Binding a Mixed Polar and Nonpolar Site on L-Rhamnose Mutarotase

A site that mixes charged, polar and oily groups poses a problem of exchange: burying its nonpolar surface is favorable, but polar groups that lose their water need new partners. L-rhamnose mutarotase from Cytophagales presented such a site, spread over helices, strands and loops, to a 67-residue minibinder.

Target sequence: MQKFTLMLDLKNDPQLIEEYENIHKEIPAYIAKTIKDSGISKMEIFRFENRMVMLIEANDEFSFDEKSKMDSNDPKVVEWETKMAGFQQIIPGTKAGEKWVLAKQIFDL

Starting binder: DLEEYEGLSKEEVEEVIKELAEEAEAAWKRGDAEEFYRLKLKASEIAAMHGLESYPYFEKFSGISIL

Co-folded model of the target and the binder:
Amino acid sequence: MQKFTLMLDLKNDPQLIEEYENIHKEIPAYIAKTIKDSGISKMEIFRFENRMVMLIEANDEFSFDEKSKMDSNDPKVVEWETKMAGFQQIIPGTKAGEKWVLAKQIFDL
Amino acid sequence: DLEEYEGLSKEEVEEVIKELAEEAEAAWKRGDAEEFYRLKLKASEIAAMHGLESYPYFEKFSGISIL
């Protein structure tokens, strides 16, 4: 079992934030299927102000590189990513093409 | 506008995808993430039309972009 914590910002516009949250009440079935098929068993997004944290649980075969490859070759997924980019604000210092930044764990009680 | 790419050879399509990836990198460096994804989408659609993969040309941008 692999666990990941990731961060991303939203554009600081109350209307766009509300719309983003509404969209995530039920995402397209195709997008959800691609996520589950990659080996992700749990995905949660939390927001405070314009900041977001994503928690992922995945099986041992899951690979971000492999999911990125499959997604990039799937125009339906890239179309979804393009739509999401209209709501999102890239955190400064992120590598090109990276939205969600992997957070480093600095403490475990 | 994807119709203009239907008649291209495999090598011509690969060159178009490479050029789109170069433009997308430039867009990202100037802070235009929306243009980056627009170009990535176009490359993905053209690649799929010809049974090719766009990923090799976008591999250096292969971070975490889900949702």

All structures and outcomes here came from computation, and none was measured. In the starting model, the binder laid its third helix along the target stretch from S72 to G86, while binder W28, on the second helix, rested on a target loop. The binder's long terminal loop passed target N73 and ended among nonpolar side chains. Each mutant was compared with the parent, meaning the best design so far, and only a predicted improvement was carried forward.

The first mutation, L67T, brought no appreciable change in predicted binding. The binder's last residue, as leucine, had nestled among target I27, I35, M43, I45, M54 and W80. Threonine gave up that packing but formed hydrogen bonds to target H24 and W80, and through its backbone to E81. The polar gains may have offset the nonpolar losses, and the parent kept leucine.

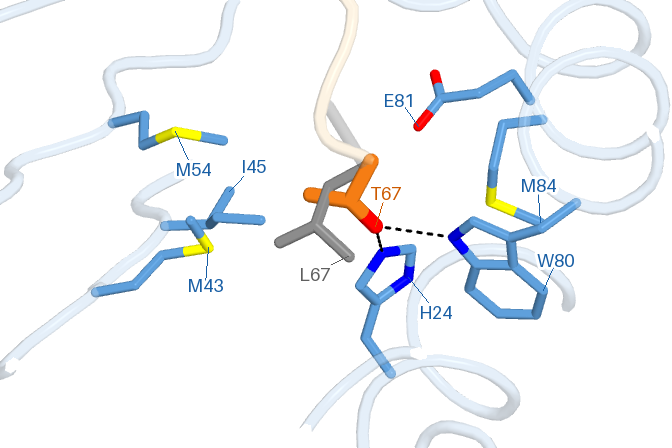
L67T beside target H24, M43, I45, M54 and W80, with the old side chain gray, the new one orange and target residues blue. These views use one predicted model apiece and draw its polar contacts as dashes; some don't hold up in repeat predictions, and the text doesn't count them.

Bearing S44N, the binder was predicted to bind less strongly than the parent. The serine, on the third helix, had touched target P75 and hydrogen-bonded to the backbone of target S72. The longer asparagine may have fitted that spacing poorly, but the mutant could not be placed reliably on the target.

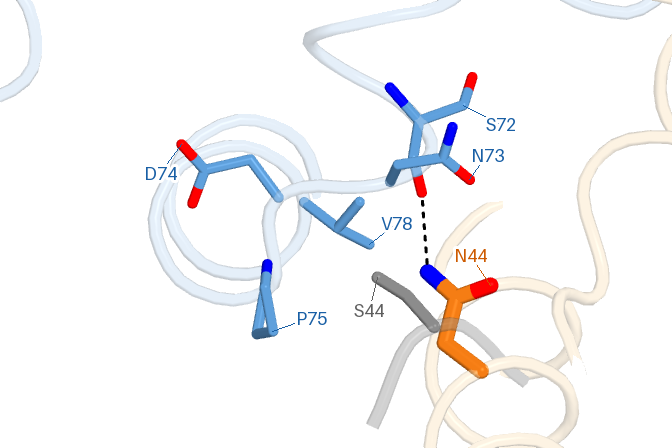
S44N with target S72, N73, P75 and V78.

The G63K mutant showed poorer predicted binding. The loop glycine had only grazed the target, whereas lysine formed a salt bridge with target D65. Elsewhere, however, binder E34 lost its packing against target A85 and G86, and binder L67 lost target M54. Glycine allows unusual backbone angles, so replacing it may have cost the loop more than the new charge pair returned.

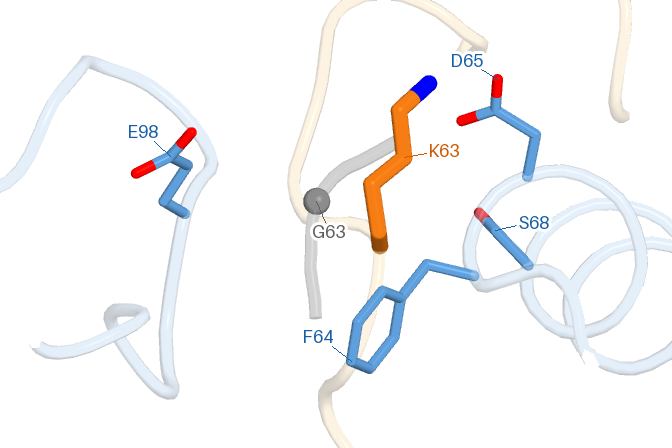
G63K with target F64, D65, S68 and E98.

Taken alone, L41Y was expected to loosen binding. This third-helix leucine had lain against target V78 and E79. The mutant gave no dependable bound structure, so crowding by the larger ring was only a possible explanation.

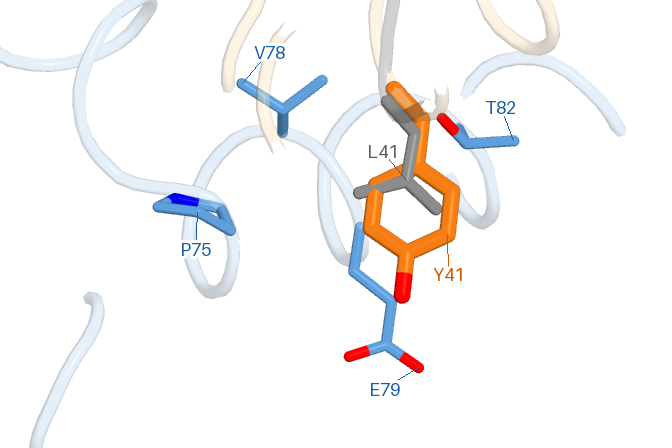
L41Y with target P75, V78, E79 and T82.

With E45D, computed binding deteriorated. The glutamate, one helical turn further on, had merely brushed target P75, yet shortening it left the binder's placement uncertain. So slight a contact did not explain the loss.

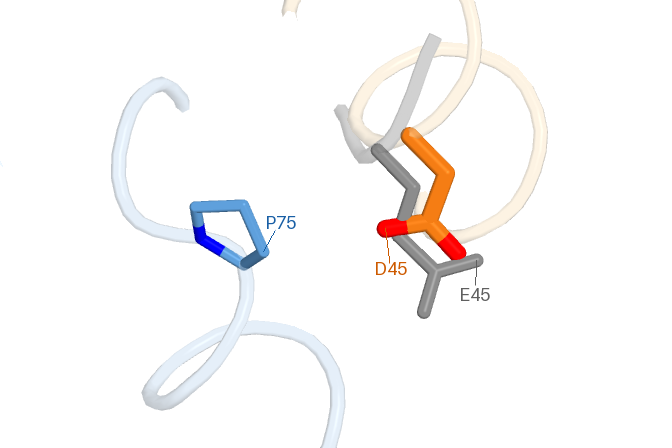
E45D with target P75.

The predicted affinity of the triple mutant Y37E, K40I and F61W sank far below the parent's. On the third helix, binder Y37 had covered target E81, T82, A85 and K99, and binder K40 had paired with target E81. In the loop, binder F61 had touched target A96. No trustworthy complex emerged. Trading a ring for an acid near target E81 while removing a positive charge could have been costly, but the three effects could not be separated.

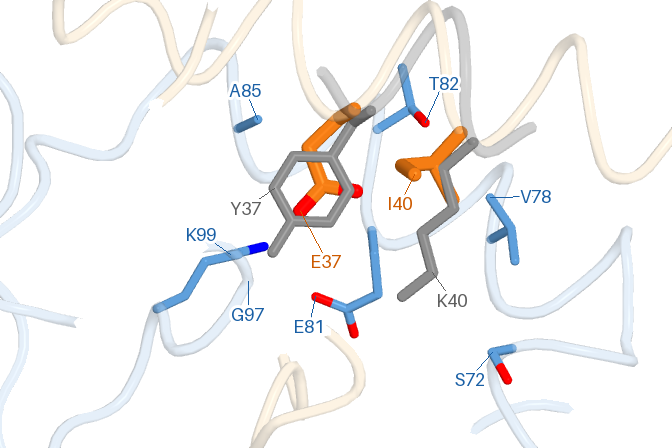
Y37E and K40I with target V78, E81, T82, A85 and K99.

Together, S44H, S62D and I66L gave a regression in predicted binding. Binder H44 touched target N73 and P75 but lacked serine's bond to the target backbone. In the loop, binder D62 gained a hydrogen bond to target S72, and binder L66 met target M43 and M54 but lost the backbone bond to W100. Binder W28 gained contacts while binder A48, E53 and A48's other nearby partner in the chain, S54, lost some, so no single mutation could be blamed.

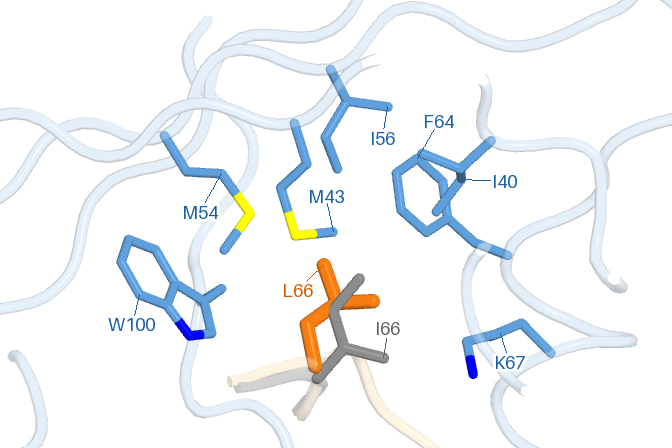
I66L with target M43, M54, K67 and W100.

Carrying E45R, the binder was predicted to bind more strongly. Where glutamate had scarcely reached the target, arginine lay against target P75 and formed a salt bridge with E79. Binder A33 also gained contact with target I90. A long, positive side chain plausibly suited this acidic neighbor better than either acid had. This mutant became the parent.

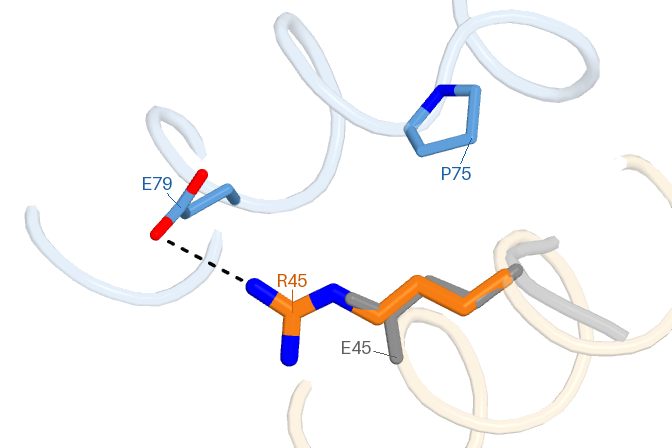
E45R with target P75 and E79.

The S54A mutant showed better modelled binding. This loop position lost its side-chain hydrogen bond to the backbone of target S72 and kept its own backbone bond to target N73. No new contact explained the gain, although the hydroxyl's bond may not have repaid the cost of leaving water. S54A joined E45R in the parent.

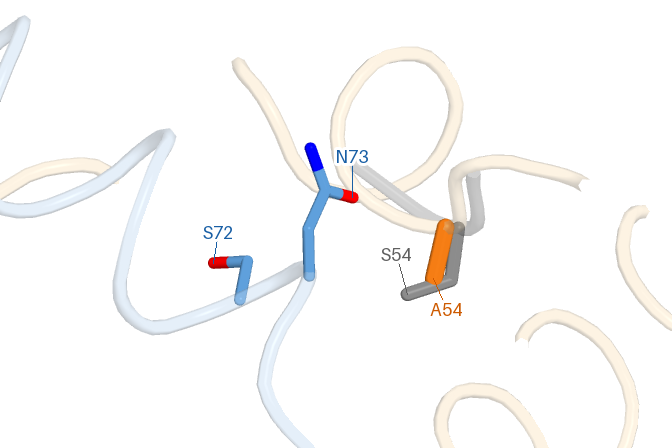
S54A with target S72 and N73.

On its own, E53D was expected to make binding less tight. Both acids at this loop position rested against target N73, so the contacts offered no explanation.

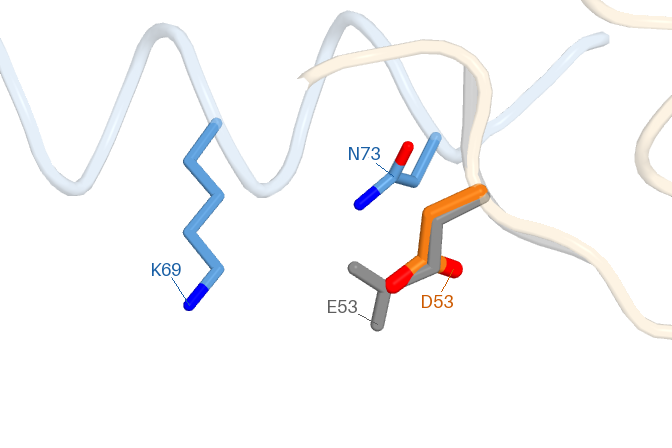
E53D with target K69 and N73.

With I64L, predicted binding held about steady. In the parent's terminal loop, isoleucine had touched target F64 and W100. Leucine touched target L6, M54 and F64 and shared a backbone hydrogen bond with W100. This nonpolar patch seemed to accept either isomer, and isoleucine stayed.

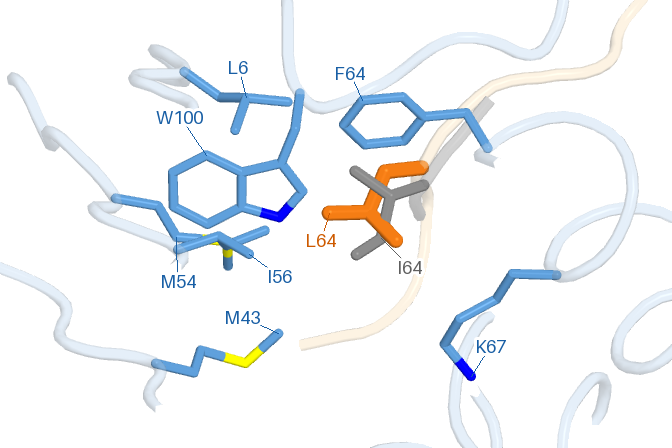
I64L with target L6, M54, F64 and W100.

The L67M mutant's computed affinity rose above the parent's. Methionine kept leucine's packing against target I27, I35, M43 and I45, lost that against H24, M54 and W80, and added a backbone hydrogen bond to target H24. Its flexible, unbranched side chain may have let the chain end satisfy polar and nonpolar neighbors together, whereas threonine had traded one kind for the other. L67M was carried forward.

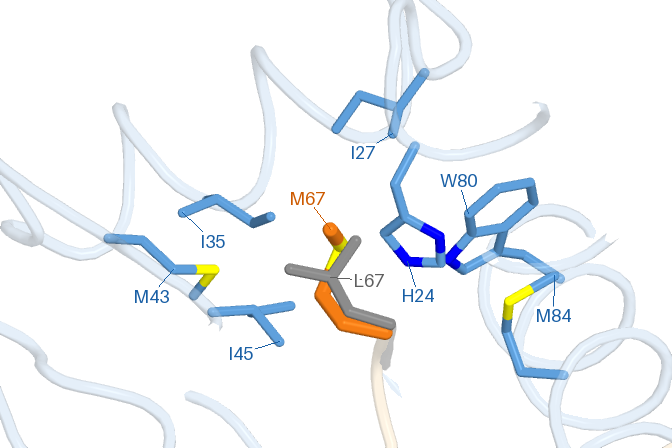
L67M with target H24, I27, I35, M43, I45 and W80.

Y55E produced a large regression in predicted binding. The loop tyrosine had lain across target S68, K69 and S72. Glutamate kept the backbone bond to target N73 but lost S68, and binder S44 lost contact with target V78. A broad ring probably covered this helical surface better than an acid, which formed no salt bridge even beside target K69.

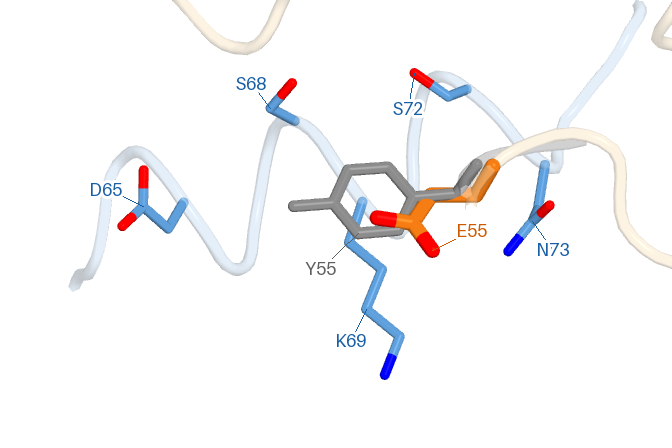
Y55E with target S68, K69, S72 and N73.

Bearing K40T, the binder was predicted to bind far less strongly. Lysine had hydrogen-bonded to target S72, leaned on V78 and formed a salt bridge with E81. The mutant had no reliable bound arrangement, but short, neutral threonine presumably lacked both the reach and the charge for these roles.

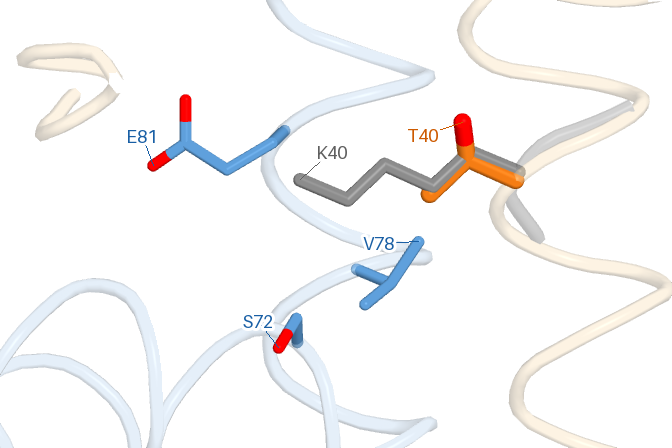
K40T with target S72, V78 and E81.

The R45F mutant showed much poorer predicted binding. Phenylalanine still touched target P75, but the salt bridge to target E79 vanished, and binder S44 lost its bond to target S72 and its contact with V78. Since arginine had also outperformed glutamate, and glutamate had outperformed aspartate, reach combined with positive charge seemed to matter more than bulk alone.

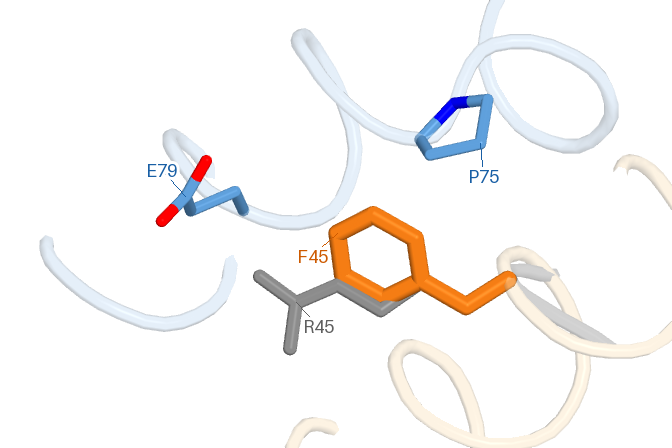
R45F with target P75 and E79.

Taken together, Y37F, F61L and I66L were expected to tighten binding. Binder F37 kept the ring's packing against target E81, T82, A85 and K99, without the hydroxyl's bond to G97. Binder L61 still touched target A96. Binder L66 exchanged packing against target I31, I35 and W80 for M43, M54 and K67, and its backbone bond moved from target W100 to W80. Nearby, binder S62 gained hydrogen bonds and binder S65 lost some. All three mutations were kept, though none could be credited alone, and I66L had also appeared in a losing combination.

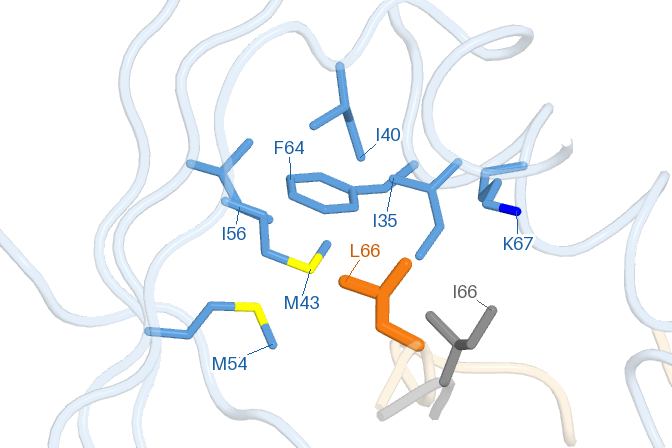
I66L with target I35, M43, M54 and K67.

This mutant was the best design overall. It carried Y37F, E45R, S54A, F61L, I66L and M67 in place of L67, and it was predicted to bind far better than the start, with a confidently modelled interface.

Final binder: DLEEYEGLSKEEVEEVIKELAEEAEAAWKRGDAEEFFRLKLKASRIAAMHGLEAYPYFEKLSGISLM

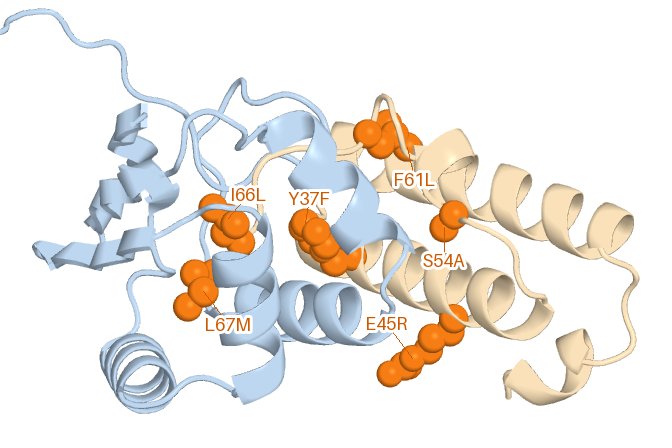
The final complex, with the target pale blue, the binder pale orange and side chains that differ from the start as orange spheres.

On the binder's third helix, the predictions favored an aromatic ring at 37, leucine at 41, a small serine at 44, and long positive side chains at 40 and 45, facing the target helix that bears E79 and E81. The salt bridge from binder R45 persisted in the final model, whereas binder K40 kept only its hydrogen bond and packing. Binder W28 on the target loop and binder E34 beside target K11 also carried the interface, though neither was varied.

In the binder's terminal loop, the predictions favored glutamate at 53, alanine at 54, tyrosine at 55, glycine at 63 and methionine at 67, with nonpolar side chains retained at 61, 64 and 66. They disfavored enlarging binder residues 41, 44 or 63, shortening the acid at 53, replacing the ring at 55 with an acid, and giving up the positive side chains at 40 or 45.